# Mutating an antibody Fv against a GIY-YIG nuclease family protein

The target, a GIY-YIG nuclease family protein: MKGSYILIAEIDKPKRIKIGKLGEIYFKKGYYAYVGSALNSLEKRIGRHIRKEKKIRWHIDYLLQHASIKKIFYKEGDEREECMIASKFDLNYIPKFGSSDCNCKSHLFYSKNMVSIEKIIKKIGMKEWVKN

The starting Fv: VH: EVQLVESGAEVKKPGSSVKVSCKASGDSFSRAAISWVRQAPGQGLEWMGGIFPLYNEINYAQKFQGRVTITADESTSTAYMELSSLRSEDTAVYYCARTPDIADGKFVFYGPFYVWGQGTTVTVSS VL: QSALTQPASVSGSLGQSVTISCTGSSSNIGKFDDVSWYQQHPGKAPNLMIYDDIRPSGVSNRFSGSKSGNTASLTISGLQAEDEADYYCSSKATADTWVFGGGTKLTVL

The two are predicted to dock like this:
Amino acid sequence: MKGSYILIAEIDKPKRIKIGKLGEIYFKKGYYAYVGSALNSLEKRIGRHIRKEKKIRWHIDYLLQHASIKKIFYKEGDEREECMIASKFDLNYIPKFGSSDCNCKSHLFYSKNMVSIEKIIKKIGMKEWVKN
Amino acid sequence: EVQLVESGAEVKKPGSSVKVSCKASGDSFSRAAISWVRQAPGQGLEWMGGIFPLYNEINYAQKFQGRVTITADESTSTAYMELSSLRSEDTAVYYCARTPDIADGKFVFYGPFYVWGQGTTVTVSS
Amino acid sequence: QSALTQPASVSGSLGQSVTISCTGSSSNIGKFDDVSWYQQHPGKAPNLMIYDDIRPSGVSNRFSGSKSGNTASLTISGLQAEDEADYYCSSKATADTWVFGGGTKLTVL
Repeated sequence: MKGSYILIAEIDKPKRIKIGKLGEIYFKKGYYAYVGSALNSLEKRIGRHIRKEKKIRWHIDYLLQHASIKKIFYKEGDEREECMIASKFDLNYIPKFGSSDCNCKSHLFYSKNMVSIEKIIKKIGMKEWVKN
Repeated sequence: EVQLVESGAEVKKPGSSVKVSCKASGDSFSRAAISWVRQAPGQGLEWMGGIFPLYNEINYAQKFQGRVTITADESTSTAYMELSSLRSEDTAVYYCARTPDIADGKFVFYGPFYVWGQGTTVTVSS
Repeated sequence: QSALTQPASVSGSLGQSVTISCTGSSSNIGKFDDVSWYQQHPGKAPNLMIYDDIRPSGVSNRFSGSKSGNTASLTISGLQAEDEADYYCSSKATADTWVFGGGTKLTVL
């Protein structure tokens, strides 16, 4: 299955995290929505993000060493829609996170309240990734 | 200690432009934002726009879109604000203001404005 | 006006407490958690007093901030003569832009 996805991850207390070449960034307690795409396999990509043991490749890999995934959403499609989806998030963001290859300001958005993130995802029309 | 030093007062005619400088010291210039805020005589504070040099991110208030240009020179640790097509209503004190470093625990999502320049008085009169 | 509404003036006696309100909307204060408060004495640059729940180093613990829904509040306890100033709130208007309230003149009696 090909498409786009959102990870909602929680930072349970404030942390300073080195995010690859972005350097050290302060992360508030709360929820972070990461927008990504998998044009080969959503199942493999999401499985990789859930997995604890993996080679660090992307900005999100650094964050997930310190945050727990709470919910995952997806949208099937053959086109790269990351930046279009990211543009729907009028929320606080971490500049250039996951967006070094595009014109987006960021692919990582923050809210103190998970409901604020979920309302945006509902308007986009993404489905919850339910896995046992 | 982070400090911001602005350029001196200016008297301008309507229709001209003004360029105010803001030299930062005491921190890593690229890792924090500089905003510009003005205050007309007897009036409140008005955010004009800002720049985050590390990301080359520039944002303007809608009111000033098309008349204001904000730039930075990392080699001199100096930000600039240029306001064009000046009117008498542009008579104000122009402040630059700085956020904490993005890794500072007090910094969250480009805020707050914790250090301010001394202000630059710009007078627009015929 | 400003998208953020503050009372034009408030007053209090030495030693009392005063609260200054800042009312916005679900598109600014109600959406973004980052409300800040600035004190400005005549002829001087503004000075940051409160950002969210953080009081900067050097700011008296007499200053505290709170938020409920679309309204933020600055409370100043144990009023002193030097607290007489103008006070401005600020919030994001979008993820990339900021707005100030119209300001409140505090008079200490």

The site spans target strand residues, including Arg16, Glu24 and Tyr26, and a loop from Asp90 to Lys96, with target Lys28, Lys105 and Lys112 adding positive charge. Numbering is sequential along each chain. Every structure and outcome here is computed, and nothing is measured. Each step mutates the parent, meaning the best design so far.

## Heavy-chain L54F and F109Q

Heavy-chain Leu54 has no lasting contact, while heavy-chain Phe109 lies against target Lys28, Asn92, Tyr93, Ile94 and Tyr110. What happens with phenylalanine at 54 and glutamine at 109?

The variant is predicted to bind more tightly and becomes the parent. The new phenylalanine meets target Leu22, and the glutamine hydrogen-bonds to target Tyr93. Either could explain the gain.

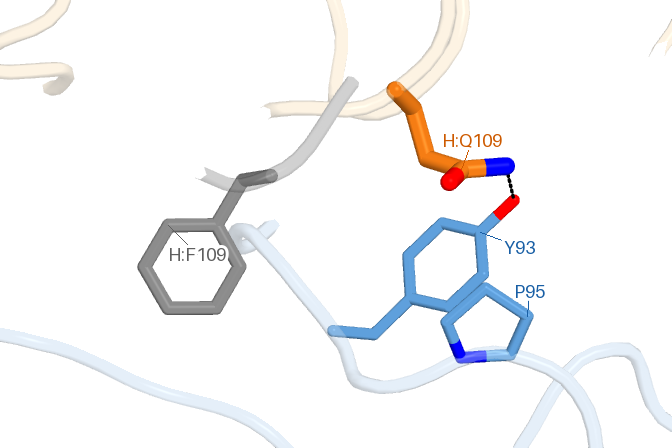
Heavy-chain F109Q, with the old side chain gray, the new one orange, and target Tyr93 and Pro95 blue. In every panel, a dashed line is a polar contact in that particular model; only those that persist from model to model count as bonds in the text.

## Heavy-chain F52L and G105H

Heavy-chain Phe52 rests on target Pro95, and heavy-chain Gly105 grazes target Tyr26 and Lys28. How do leucine and histidine compare?

The modelled interaction gets weaker. Leucine loses the proline contact, and histidine only brushes target Tyr26. Lost packing may be responsible, though the mutations are not separated.

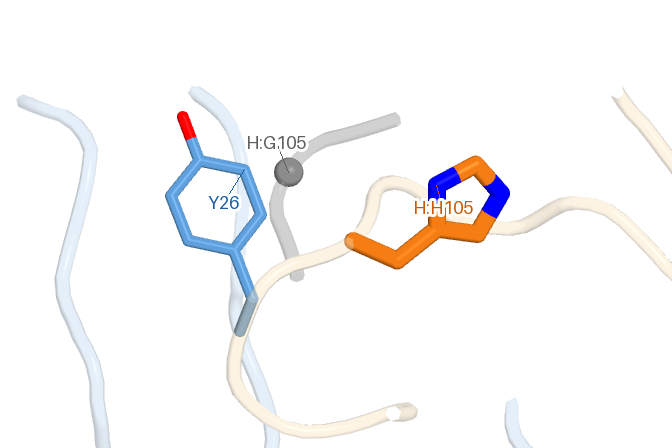
Heavy-chain G105H beside target Tyr26.

## Heavy-chain K106P

Heavy-chain Lys106 has no consistent target partner. What does proline do here?

The calculation favors it, and it is carried forward. Proline sits against target Tyr26 and Lys28, while heavy-chain Phe107 gains contacts. Removing a positive charge near target Lys28 may matter more than the added packing.

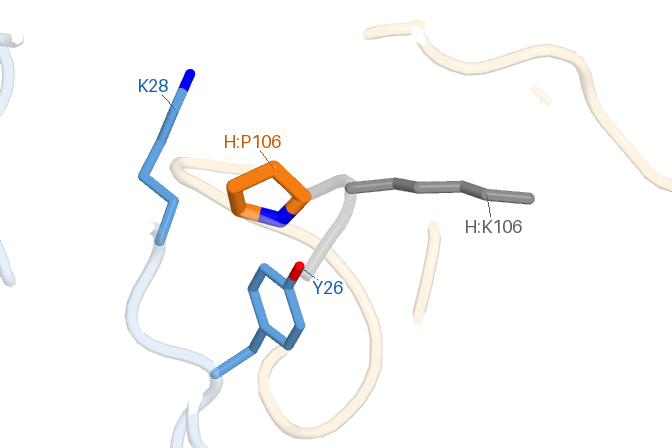
Heavy-chain K106P with target Tyr26 and Lys28.

## Heavy-chain F107N and light-chain D33I

Heavy-chain Phe107 now covers target Lys28, Tyr32, Asn92, Tyr93, Ile94 and Tyr110. Light-chain Asp33 hydrogen-bonds to the backbone of target Lys112. What if they become asparagine and isoleucine?

Predicted binding is about the same, so the parent stays. Asparagine makes no stable contact, and isoleucine still touches target Lys112. A new salt bridge from light-chain Asp34 to that lysine may help compensate.

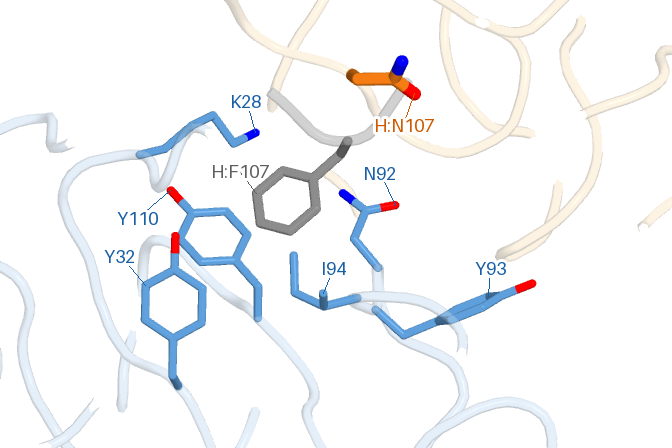
Heavy-chain F107N with the target patch around Lys28 and Tyr93.

## Heavy-chain Y55R and F107Y

Heavy-chain Tyr55 leans on target Pro95 and Lys96, and heavy-chain Phe107 covers its broad patch. How do arginine at 55 and tyrosine at 107 fare?

The calculation finds little difference, and neither is kept. Arginine retains target Lys96, while tyrosine merely skims target Pro95. Heavy-chain Phe52 and Ile102 return to that proline, possibly offsetting the losses.

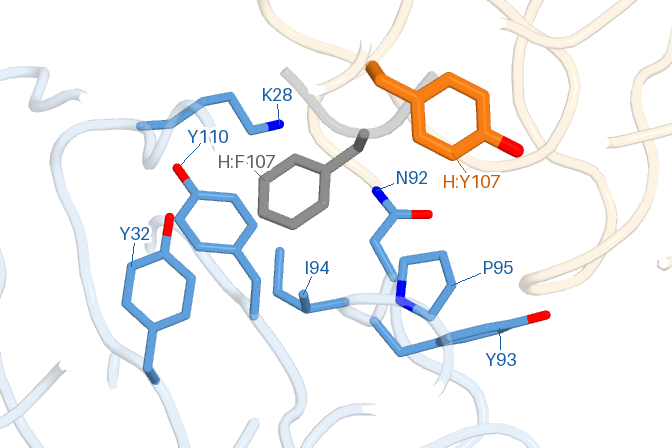
Heavy-chain F107Y with target residues including Tyr93 and Pro95.

## Heavy-chain I102G

Heavy-chain Ile102 shares a backbone-to-backbone hydrogen bond with target Tyr26. What follows from removing its side chain?

The variant is predicted to bind worse. The bond survives, so contacts do not explain this. Glycine's flexibility may make the loop costlier to hold in position.

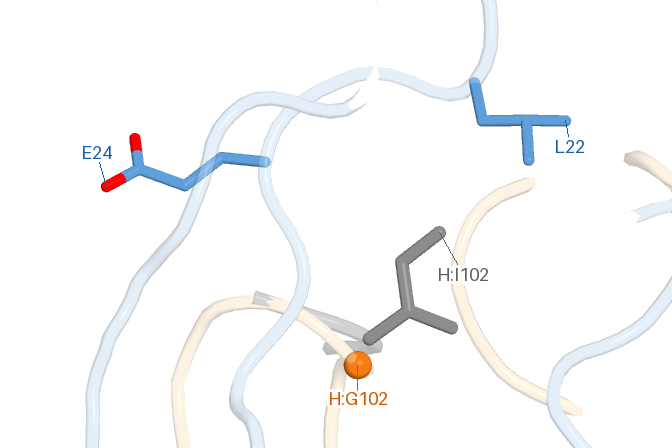
Heavy-chain I102G with target Leu22 and Glu24.

## Heavy-chain F54L and P106G

Heavy-chain Phe54 touches target Leu22, and heavy-chain Pro106 touches target Tyr26 and Lys28. What do leucine and glycine change?

The modelled interaction holds about level, and the parent stands. Both positions lose their contacts, but heavy-chain Tyr55 reaches target Leu22 and may fill in. The result also fits the idea that removing lysine is what matters at 106.

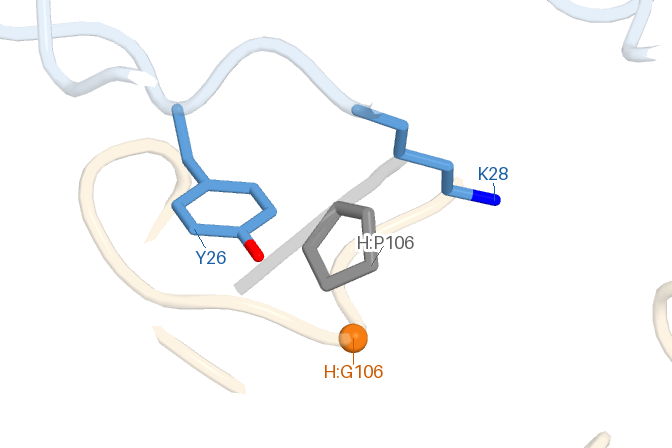
Heavy-chain P106G with target Tyr26 and Lys28.

## Light-chain F32L and D52E

Light-chain Phe32 lies on target Leu91 and Asn92, while light-chain Asp52 forms salt bridges with target Lys28 and Lys112. How do leucine and glutamate perform?

This pair is predicted to bind more weakly. Leucine keeps only target Leu91, both salt bridges vanish, and heavy-chain Phe107 loses contacts. The longer glutamate may misplace its charge, though either mutation could be responsible.

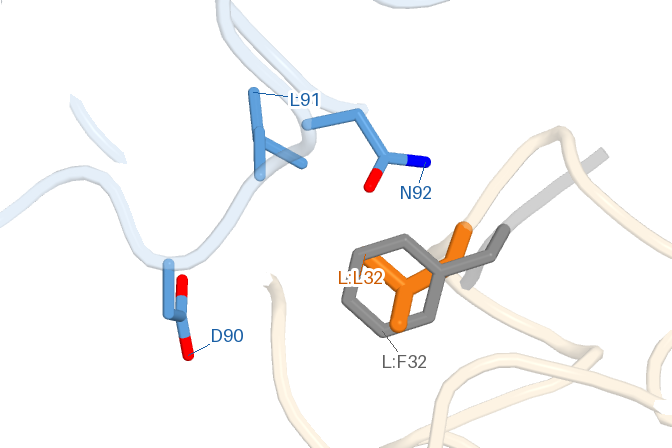
Light-chain F32L with target Asp90, Leu91 and Asn92.

## Heavy-chain R31L

Heavy-chain Arg31 hydrogen-bonds to the target backbone at Leu22 and Glu24. What is the effect of leucine?

Predicted binding hardly moves, and arginine stays. Leucine finds no lasting partner, suggesting that these bonds add little over bonds to water.

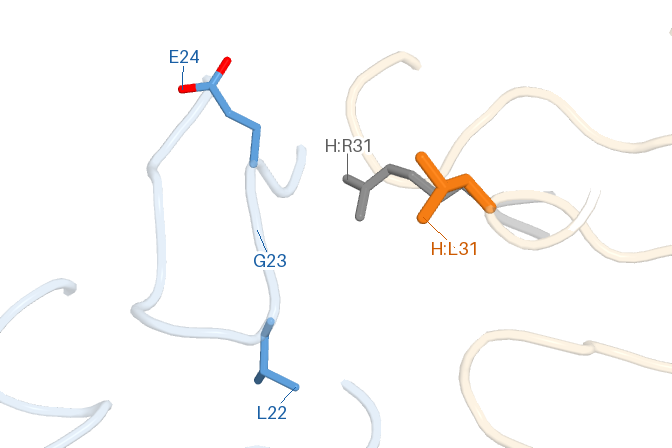
Heavy-chain R31L with target Leu22, Gly23 and Glu24.

## Heavy-chain A103E

Heavy-chain Ala103 sits against target Glu24, and its backbone hydrogen-bonds to target Arg16. How does glutamate fare?

It is disfavored by the calculation. Both contacts persist, but a larger, negative side chain now lies beside target Glu24. Crowding, repulsion or both are plausible causes.

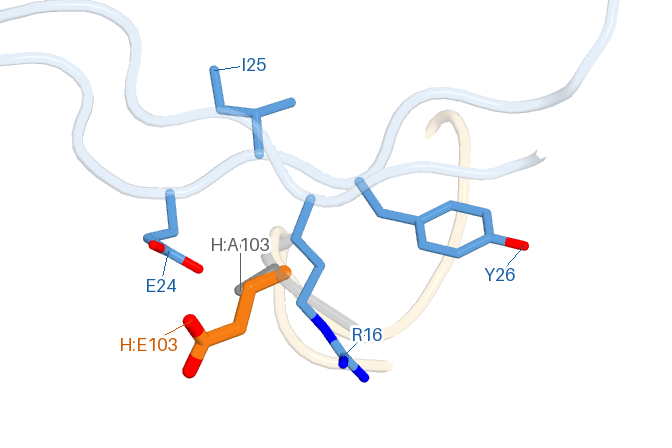
Heavy-chain A103E with target Arg16 and Glu24 through Tyr26.

## Heavy-chain F107R

Heavy-chain Phe107 spans the patch around target Lys28 and Tyr93. What happens when it alone becomes arginine?

The variant is predicted to bind about as well, and the parent remains. Arginine only grazes target Ile25 and Lys28. As with the other replacements here, heavy-chain Val108 picks up target Asn92, so the loop probably adapts.

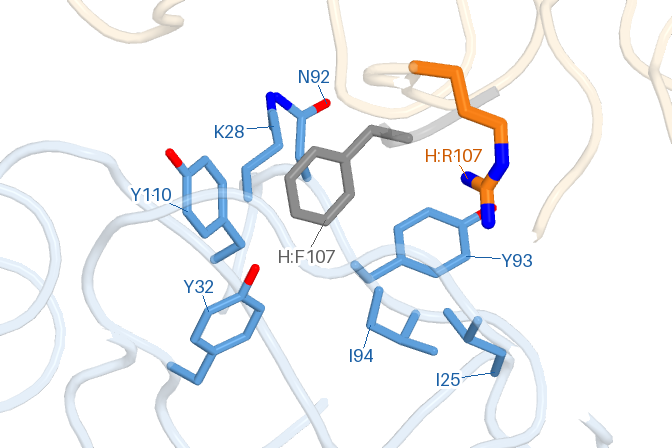
Heavy-chain F107R with target residues including Ile25, Lys28 and Tyr93.

## Heavy-chain D104R

Heavy-chain Asp104 forms a salt bridge with target Arg16. What does reversing its charge do?

The modelled interaction is essentially unchanged, and aspartate stays. The new arginine loses the bridge and just brushes target Tyr26, so this ion pair seems to contribute little.

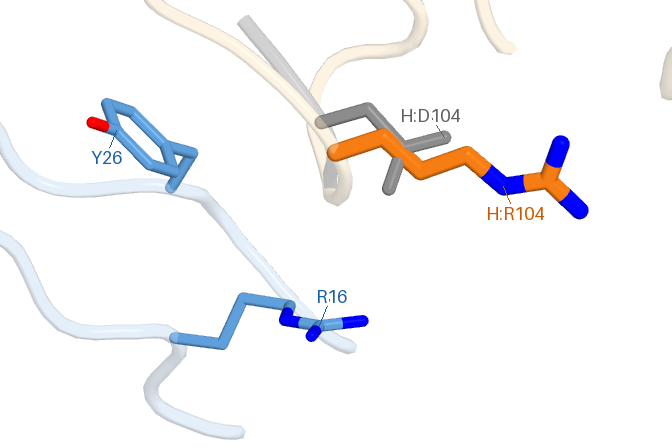
Heavy-chain D104R with target Arg16 and Tyr26.

## Heavy-chain A103L

Heavy-chain Ala103 contacts target Arg16 and Glu24. How does uncharged leucine compare?

It is predicted to bind worse. Local contacts remain, but heavy-chain Arg31 loses its bonds to the target backbone and heavy-chain Phe54 leaves target Leu22. Together with the glutamate result, this suggests limited room.

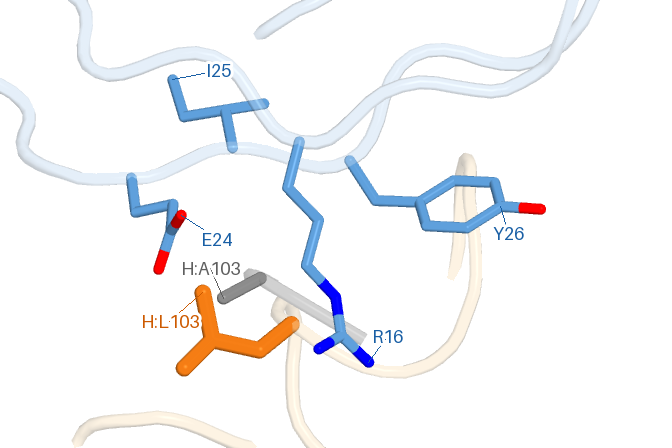
Heavy-chain A103L with target Arg16 and Glu24 through Tyr26.

## Light-chain T94Y

Light-chain Thr94 makes glancing contact with target Asp90. What comes of a larger tyrosine?

The calculation is indifferent, and threonine stays. Tyrosine's contact is equally faint, which suggests a peripheral position.

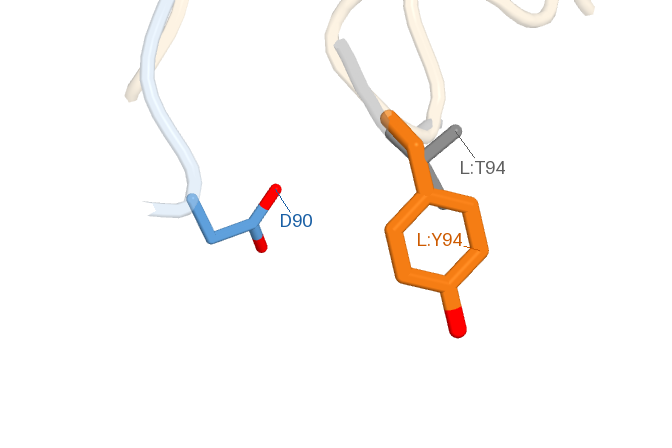
Light-chain T94Y beside target Asp90.

## Heavy-chain G105F

Heavy-chain Gly105 scarcely reaches target Tyr26. What does phenylalanine do in its place?

The variant is predicted to bind better and becomes the parent. The ring also only skims target Tyr26, so contacts leave the gain unexplained. Replacing glycine might steady the loop.

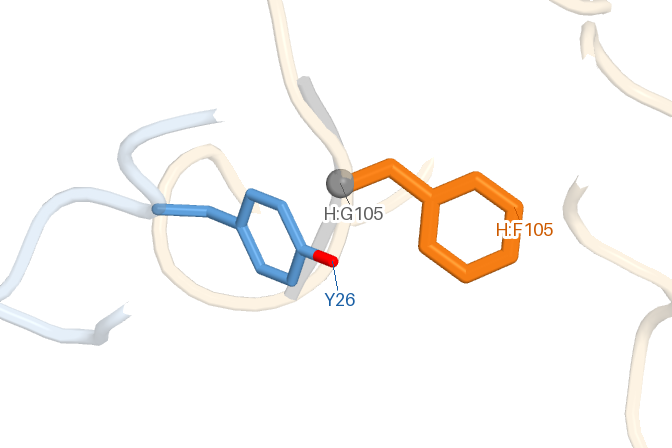
Heavy-chain G105F beside target Tyr26.

## Light-chain K92H

Light-chain Lys92 hydrogen-bonds to target Asn92. How does histidine perform?

The modelled interaction weakens. Histidine makes only faint contact with that asparagine, perhaps for lack of reach. Light-chain Asp33 also loses salt bridges to target Lys28 and Lys112, which may add to the cost.

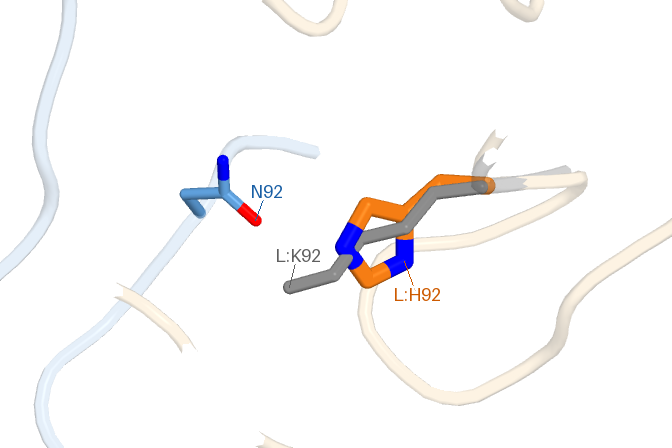
Light-chain K92H beside target Asn92.

## Heavy-chain Q109Y

Heavy-chain Gln109 hydrogen-bonds to the backbone of target Tyr93 and rests on target Pro95. What changes with tyrosine?

The calculation disfavors it. The ring lies against both residues but loses the hydrogen bond, suggesting that a slender amide suits this backbone better.

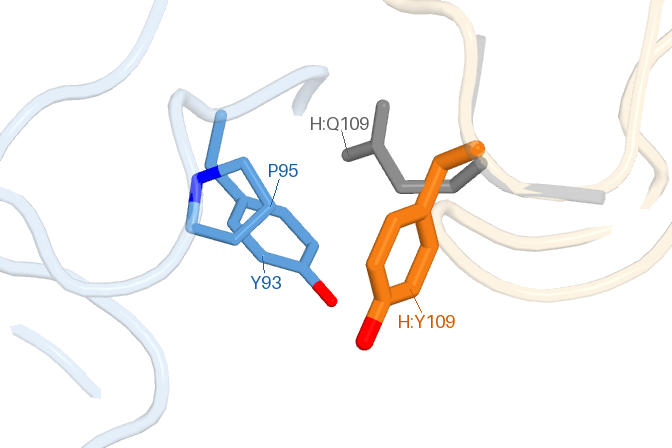
Heavy-chain Q109Y with target Tyr93 and Pro95.

## Heavy-chain L54F, G105F, K106P and F109Q together

The best design carries these four mutations and is predicted to bind far more tightly than the start.

Its sequence: VH: EVQLVESGAEVKKPGSSVKVSCKASGDSFSRAAISWVRQAPGQGLEWMGGIFPFYNEINYAQKFQGRVTITADESTSTAYMELSSLRSEDTAVYYCARTPDIADFPFVQYGPFYVWGQGTTVTVSS VL: QSALTQPASVSGSLGQSVTISCTGSSSNIGKFDDVSWYQQHPGKAPNLMIYDDIRPSGVSNRFSGSKSGNTASLTISGLQAEDEADYYCSSKATADTWVFGGGTKLTVL

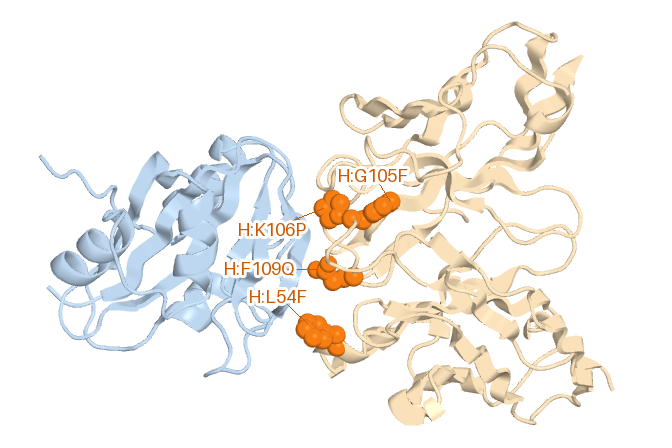
The final complex, with the target pale blue, the binder pale orange and side chains that differ from the start as orange spheres.

## What this target wants

Along the target's Glu24 to Tyr26 strand, the predictions favor a heavy-chain loop with isoleucine over glycine at 102, small alanine at 103 and phenylalanine over glycine at 105. Heavy-chain 106, near target Lys28, does better with proline than lysine, and glycine may also serve.

At the target loop, they favor well-placed hydrogen bonds: heavy-chain Gln109 to the backbone of target Tyr93, and light-chain Lys92 to target Asn92. Keeping the rings of heavy-chain Phe52 and light-chain Phe32, and the short acid of light-chain Asp52, also looks useful, though that evidence comes from paired mutations.

Heavy-chain Arg31, Asp104 and Phe107 tolerate replacement despite their contacts, and no step isolates a benefit from heavy-chain Phe54. The predictions argue against glycine at heavy-chain 102, bulky or acidic side chains at heavy-chain 103, tyrosine at heavy-chain 109 and histidine at light-chain 92.